Design review of a minibinder against a Thioalkalivibrio DUF3775 protein

The target is a DUF3775 domain-containing protein from Thioalkalivibrio, possibly a single domain of it.

Target sequence: MPEPSNLLQVNPDIIQRLVDLARQIDSQEFTGIPEDPEVQAGSAEVVALTEQEFDSTADEFRSIINDLDPEQQQQVVALFRLGRGDYAFEEWEDALAEAREDWNVNTADYLLGHPMLSDSLTSGMILHGYSVE

Starting binder, 77 residues: QNSKGKTYKVSRKDFRKYKPKDDEDNYYNYMRLTLPKSISKKQAKIVKEKIKKKMIAIKKIELEEDKDNYYIYAKFV

Here is the predicted structure of the unmutated complex.
């Protein structure tokens, strides 16, 4: 049985890898804060920095996105917005049109700048008619 | 890890979807992070600034509080 006519121009295995990387990114701690009230009173301006500034997972995510052509990147953004809830599944062409209209060279960083990136991509893929593992 | 001990940990998974009263038509791009009052307001402000730097897709970010918690509200593009 062939898939529905709105096939992605991006190999679904590539999207799955992006989802897997995004899961790792979404789980990363980016700051830690002392909870001890006595520490807070004596050093209230100090915040322990536990975030990772050099992130090979994010670098791989960027590399994958940057290797796609602009039209493919626009589809990934449209999938993300579909999964976030900006659009109903029948509004795929509207999601693509918005992604094309605001596309720029910083697509990877736009995506990485969101929480729940993995969940949004997963939901978008499912709504668009693809399996996500 | 996030509720007791010497350090409160914050990650991307701590954000929750949030429906703002003032922008109900676009609620799908708002998130809220809840921080306990065991940290100071100065520390909550530092967390807000780190979120703003780390998450470049933020269009609007605000820090509020009530008697029990601090709340960081972020609208994403």
């Amino acid at each position: 049985m062939p898939e529905p006519s709105n096939l992605l121009q991006v190999n679904p295995d590539i999207i799955q890898r992006l989802v897997d990387l995004a899961r790792q990114i979404d789980s990363q701690e980016f700051t830690g804060i002392p909870e001890d009230p006595e520490v807070q009173a004596g050093s209230a301006e100090v915040v322990a920095l536990t975030e990772q500034e050099f992130d090979s997972t994010a670098d791989e995510f960027r590399s994958i996105i940057n290797d796609l052509d602009p039209e493919q990147q626009q589809q990934v953004v449209a999938l993300f917005r579909l999964g976030r809830g900006d659009y109903a599944f029948e509004e795929w062409e509207d999601a693509l049109a918005e992604a094309r209209e605001d596309w720029n060279v910083n697509t990877a960083d736009y995506l990485l700048g969101h929480p729940m990136l993995s969940d949004s991509l997963t939901s978008g893929m499912i709504l668009h008619g693809y399996s996500v593992e | 890890q996030n509720s007791k001990g010497k350090t409160y940990k914050v990650s991307r998974k701590d954000f929750r979807k949030y429906k703002p009263k003032d922008d109900e038509d676009n609620y799908y791009n708002y998130m809220r992070l809840t921080l306990p009052k065991s940290i100071s307001k100065k520390q909550a402000k530092i967390v807000k600034e780190k979120i703003k730097k780390k998450m470049i897709a933020i269009k609007k970010i605000e820090l509020e509080e009530d008697k029990d918690n601090y709340y960081i509200y972020a609208k994403f593009v």

The target's site combines a helix end and loop running from Ile25 to Glu35 with the stretches Arg84 to Asp86 and Asp109 to Met116. All structures and outcomes here come from prediction and may not reflect real binding. Each candidate was made from the best design so far, called the parent, and compared with it.

The first candidate, Y8F/V77P, was a predicted downgrade to binding. Binder Phe8 kept its backbone hydrogen bond to target Ile33 but lost the tyrosine's packing against Ile33 and Glu35. At the binder's C-terminus, Pro77 touched target His114 but lacked the valine's backbone hydrogen bond to it. Either loss could have mattered, and both mutations were dropped.

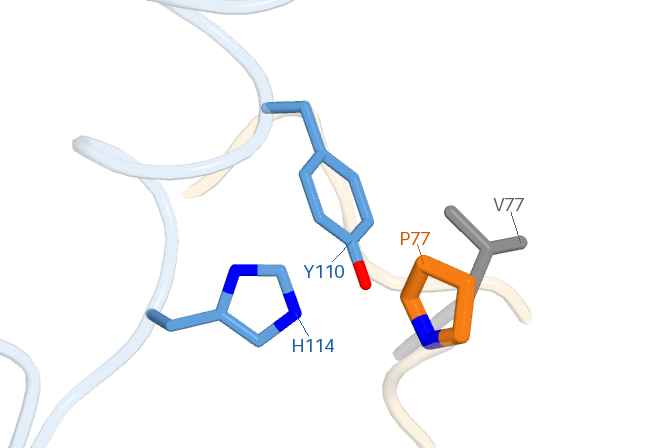
V77P beside target Tyr110 and His114, with the old side chain gray, the new one orange and target residues blue. The close-ups each come from a single predicted structure, whose polar contacts are dashed; the text follows the consensus of the predictions, so the two can differ.

Candidate M31V/A57K behaved as a compromised binder in the model. In the parent, binder Met31 lay against target Pro115 and Met116, and binder Ala57 against Gly113 and His114. The new complex could not be placed reliably, so lost reach at 31 and crowding at 57 remained conjectures.

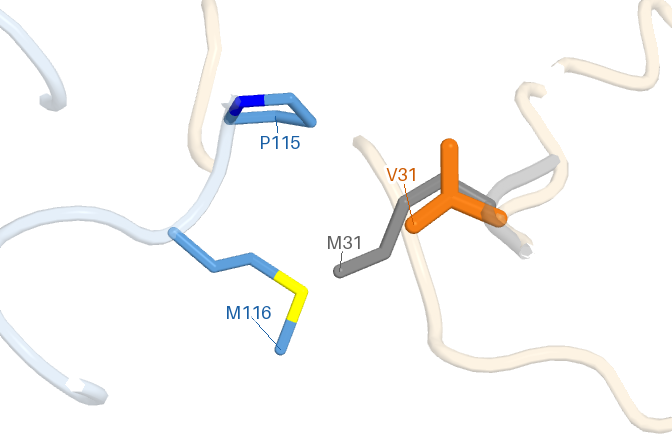
M31V with target Pro115 and Met116.

The predicted consequence of I39L/I51Y was weakened binding. Binder Leu39 no longer held the isoleucine's contact with target Ile33, while Tyr51 still met target Phe30. Binder Thr7 and Tyr8 also lost contacts around Ile33, and new hydrogen bonds to the target backbone apparently did not compensate. The starting design remained the parent.

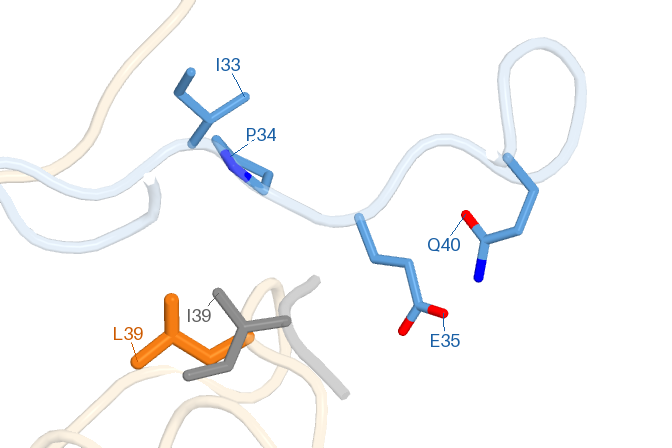
I39L with target Ile33, Pro34, Glu35 and Gln40.

Following M55L, the binder was expected to hold the target more tightly. Binder Met55 had rested on target Gly113 and Pro115, whereas Leu55 lay between Gly113 and Phe30. A branched, less flexible hydrophobic side chain probably suited that aromatic ring, even though binder Val10 stopped packing against it. This candidate became the parent.

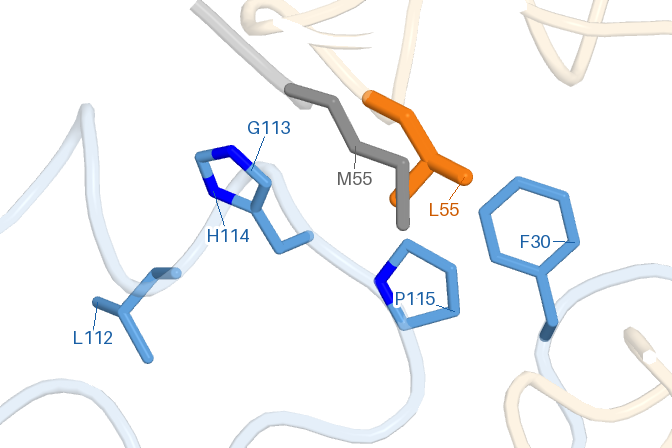
M55L with target Phe30, Gly113 and Pro115.

T7F/V77P was modelled as an affinity-reducing change. Binder Phe7 added target Pro34 to the threonine's contacts with Gly32 and Ile33, and Pro77 this time kept the terminal hydrogen bonds. Binder Ile56 left target Asp109, but other contacts formed, so the interface offered no clear explanation. Neither mutation was kept.

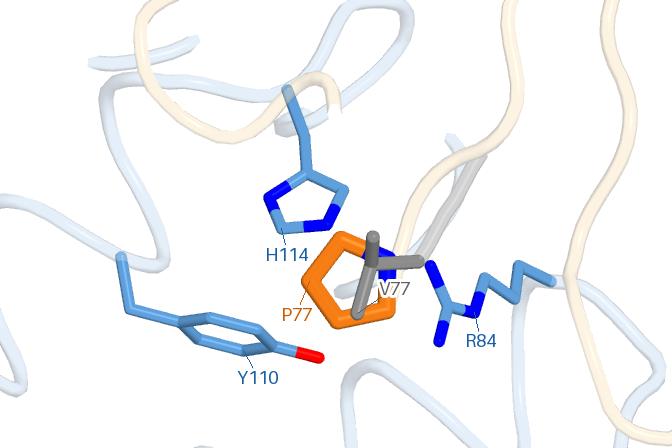
V77P with target Arg84, Tyr110 and His114.

With V10I/L55E, predicted binding fell sharply. Binder Ile10 extended the valine's packing from target Thr31 to Phe30 and Ile33. Glu55 gave up the leucine's hold on Phe30 and only grazed target Leu112 to His114, and binder Arg12 also left Phe30. A carboxylate in a hydrophobic spot was the likelier culprit, although this pair alone could not show that.

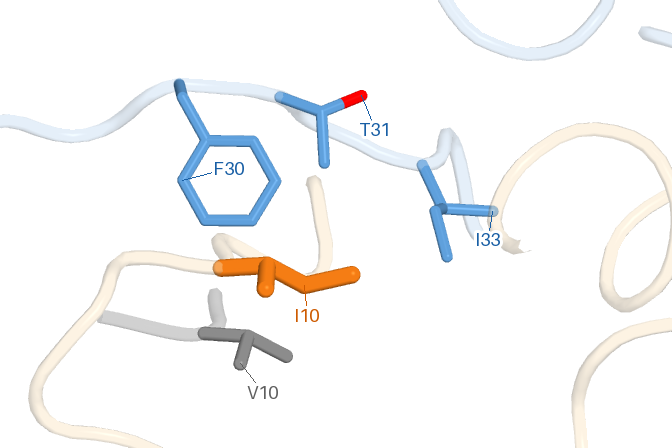
V10I with target Phe30, Thr31 and Ile33.

V10I/E49S amounted to a neutral change for predicted binding, and the parent stayed. Binder Ile10 again reached target Phe30 and Ile33, while neither glutamate nor serine at binder position 49 engaged the target consistently. Isoleucine thus seemed tolerated without benefit, which pointed to Glu55 as the cause of the previous drop.

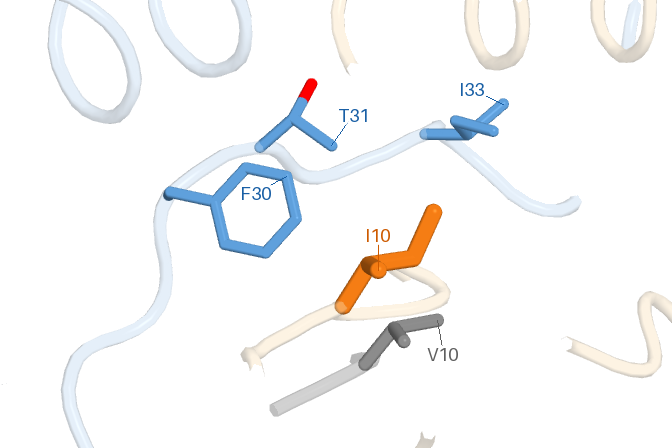
V10I, made alongside E49S, with target Phe30, Thr31 and Ile33.

Candidate V10A/K53R came out as a poorer binder in the prediction. Binder Ala10 kept the backbone hydrogen bond to target Phe30 but lost both the valine's packing and its backbone bond with Thr31. Binder position 53 had no lasting contact as lysine or arginine. Alanine was plausibly too small to hold the loops together, though it was not tested alone.

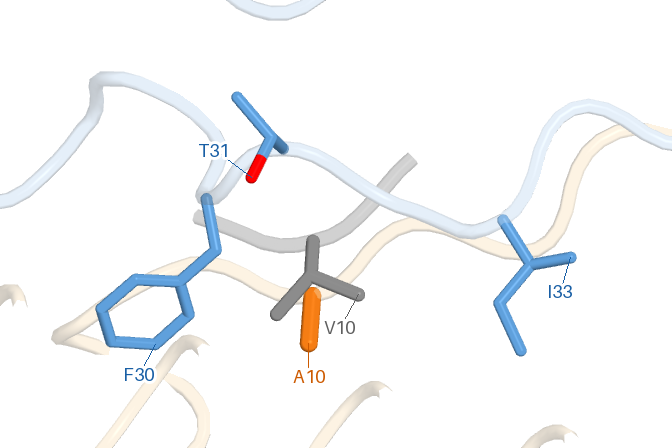
V10A with target Phe30, Thr31 and Ile33.

The computed result of K13E/V47F was preserved binding. Binder Glu13 kept the lysine's backbone hydrogen bond to target Asp26, an interaction that needs no particular charge. Binder Phe47 spread from target Ile33 onto Thr31 and Val46. The broader contact brought no net gain, and the pair was not adopted.

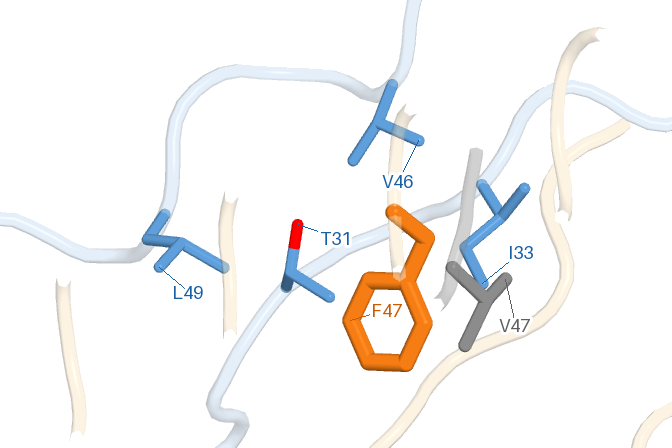
V47F with target Thr31, Ile33, Val46 and Leu49.

After Y28S, the binder was predicted to bind more tightly. Binder Tyr28 had leaned on target Gly85 and Asp86. Ser28 kept those contacts, added Arg84 and formed a hydrogen bond to Asp86. A short hydroxyl side chain probably fitted this polar turn more closely than a bulky ring. The mutation was carried forward.

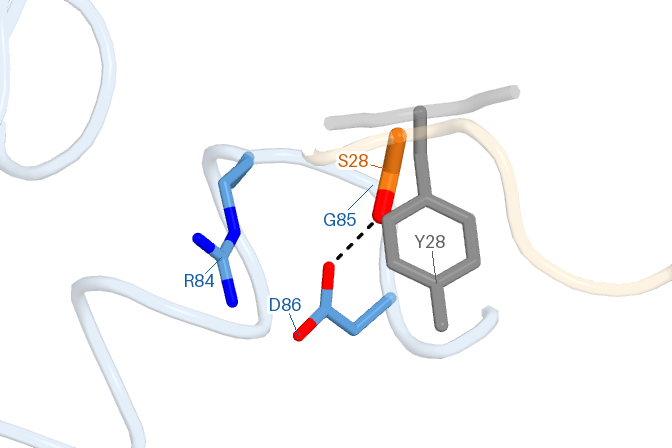
Y28S with target Arg84, Gly85 and Asp86.

Y8L/K13N was an affinity-enhancing change in the model. Binder Leu8 reproduced the tyrosine's contacts with target Ile33 and Glu35. Asn13 retained the backbone pairing with target Asp26, packed against it and added a side-chain hydrogen bond to its backbone. Binder Asn26 also gained a bond to the backbone of target Gly85. These polar contacts may explain the gain, but the mutations were not separated, and both entered the parent.

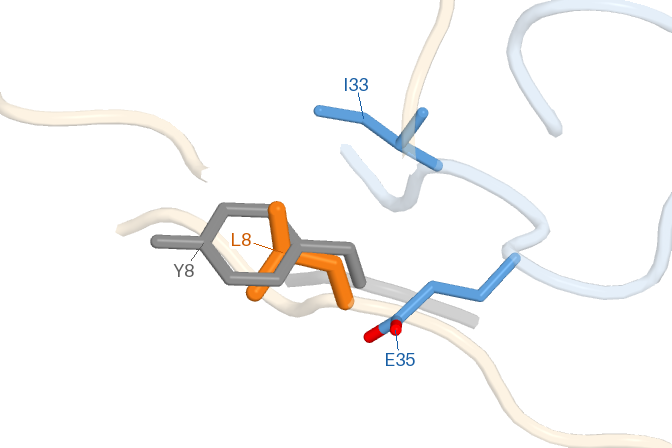
Y8L with target Ile33 and Glu35.

With S28N, expected binding went down. Binder Asn28 touched only target Arg84, losing the serine's packing on Gly85 and Asp86 and its hydrogen bond to Asp86. Binder Asn26 lost its bond to Gly85 too. Polarity alone seemed insufficient here, with serine's size and geometry also counting, so Ser28 stayed.

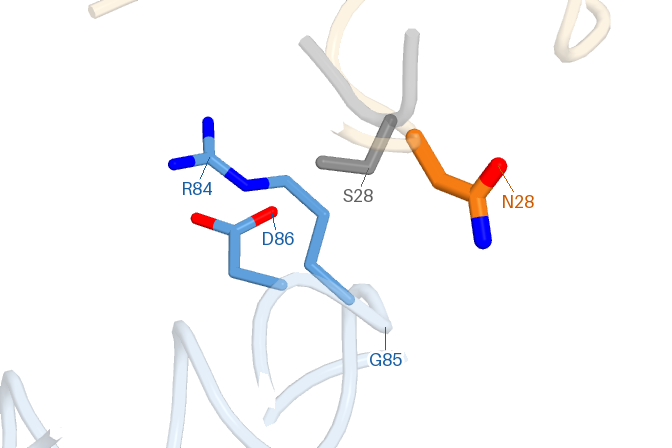
S28N with target Arg84, Gly85 and Asp86.

R12K/K17P was a large downgrade to predicted binding. Binder Arg12 had packed on target Ile25 and Phe30 while hydrogen bonding to the backbones of Leu112 and His114. Lys12 kept the Leu112 bond but lost the His114 bond and that packing, perhaps because an amine cannot span what a guanidinium group can. Binder Pro17 touched target Met116 but lacked the lysine's bond to the Arg84 backbone, and binder Asn26 lost its bonds to target Gly85 and Asp86. Either mutation could have been responsible.

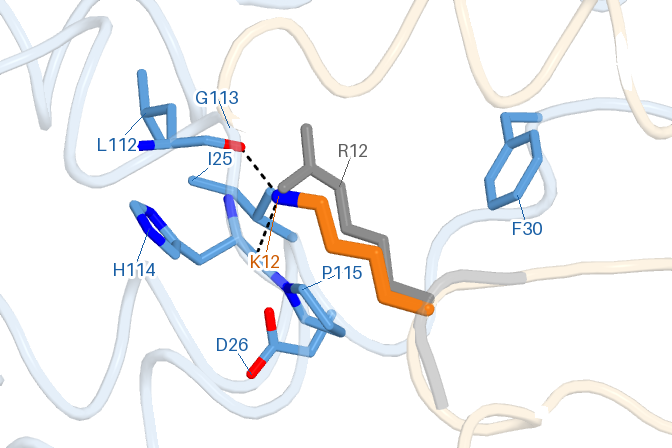
R12K with target Ile25, Asp26, Phe30, Leu112 and His114.

Candidate S3T was modelled as equivalent to the parent and was not kept. Binder Ser3 had only brushed target Asp36, and Thr3 made no persistent contact, so the extra methyl group presumably had nothing to act on.

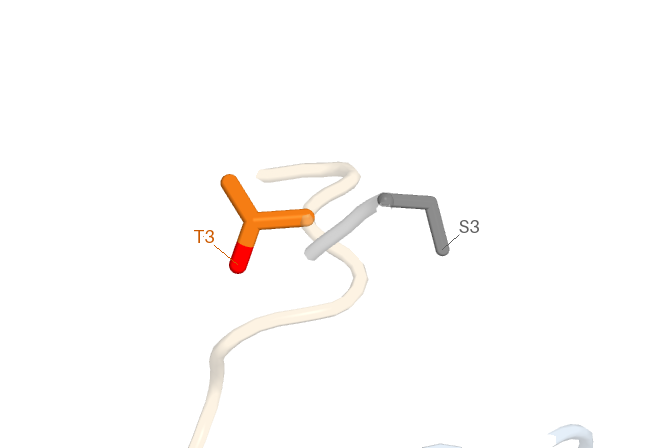
S3T, with the old binder laid onto the new pose and no target residue close enough to draw.

The predicted consequence of Q43L/I46L was strengthened binding. In the binder's helix, Gln43 had touched target Ile33 and hydrogen bonded to the Pro34 backbone, while Ile46 touched target Val46. Both leucines instead packed against Pro34, whose nonpolar ring probably suited them. The gain came even though binder Leu8 lost its contacts with Ile33. Neither leucine was tested alone, and both were carried forward.

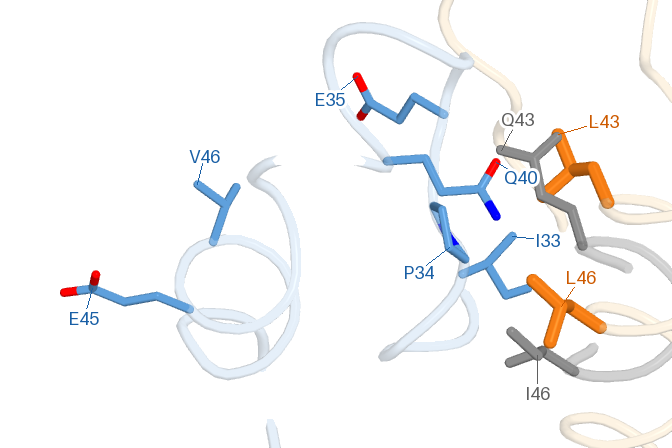
Q43L/I46L with target Ile33, Pro34 and Val46.

Following K42R, the binder was expected to bind less tightly. Binder Lys42 had skimmed target Gln40, and Arg42 found no stable partner. Binder Leu46 came off target Pro34 while binder Lys6 and Leu43 gained contacts with target Glu35, suggesting an indirect cost from a shifted loop. The mutation was dropped.

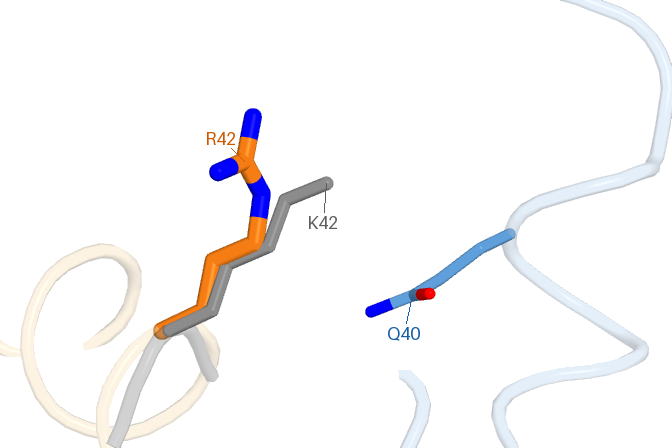
K42R with target Gln40.

The best design overall carried Y8L/K13N/Y28S/Q43L/I46L/M55L. Its predicted binding was far better than that of the starting design, and its interface was modelled with confidence.

Final binder: QNSKGKTLKVSRNDFRKYKPKDDEDNYSNYMRLTLPKSISKKLAKLVKEKIKKKLIAIKKIELEEDKDNYYIYAKFV

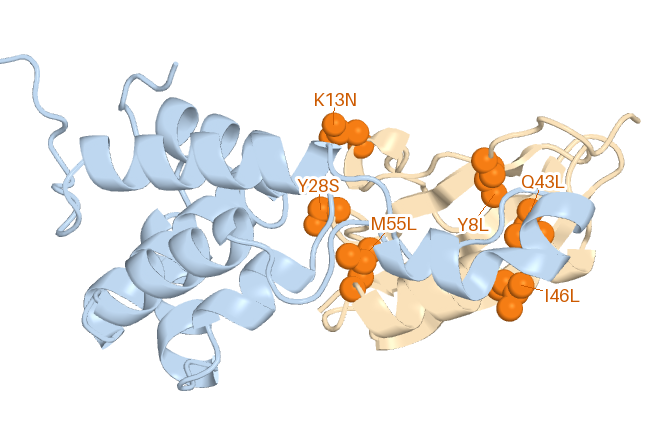
The final complex, with the target pale blue, the binder pale orange and side chains that differ from the start as orange spheres.

The predictions favored hydrophobic cover for target Phe30 and Pro115. Binder Val10, Phe15, Ile51 and Leu55 gathered around Phe30, while Phe15, Met31 and Phe76 met Pro115. Leucine was preferred at binder position 55, valine or isoleucine served at 10, and the leucine pair at 43 and 46 suited target Pro34.

On the polar side, the predictions favored well-placed hydrogen bonds, many to the target's backbone. Binder Arg12 bridged to target Leu112 and His114, Asn13 to Asp26, and Lys17 to Arg84. A small serine at binder position 28 suited target Asp86, and the terminal Val77 bonded to target Arg84, Tyr110 and His114.

The predictions argued against asparagine at binder position 28 and arginine at 42. On evidence from paired mutations only, they also discouraged glutamate at 55, alanine at 10, proline at 77, and the combinations R12K/K17P, M31V/A57K and I39L/I51Y. Larger side chains that added contacts did not reliably improve predicted binding.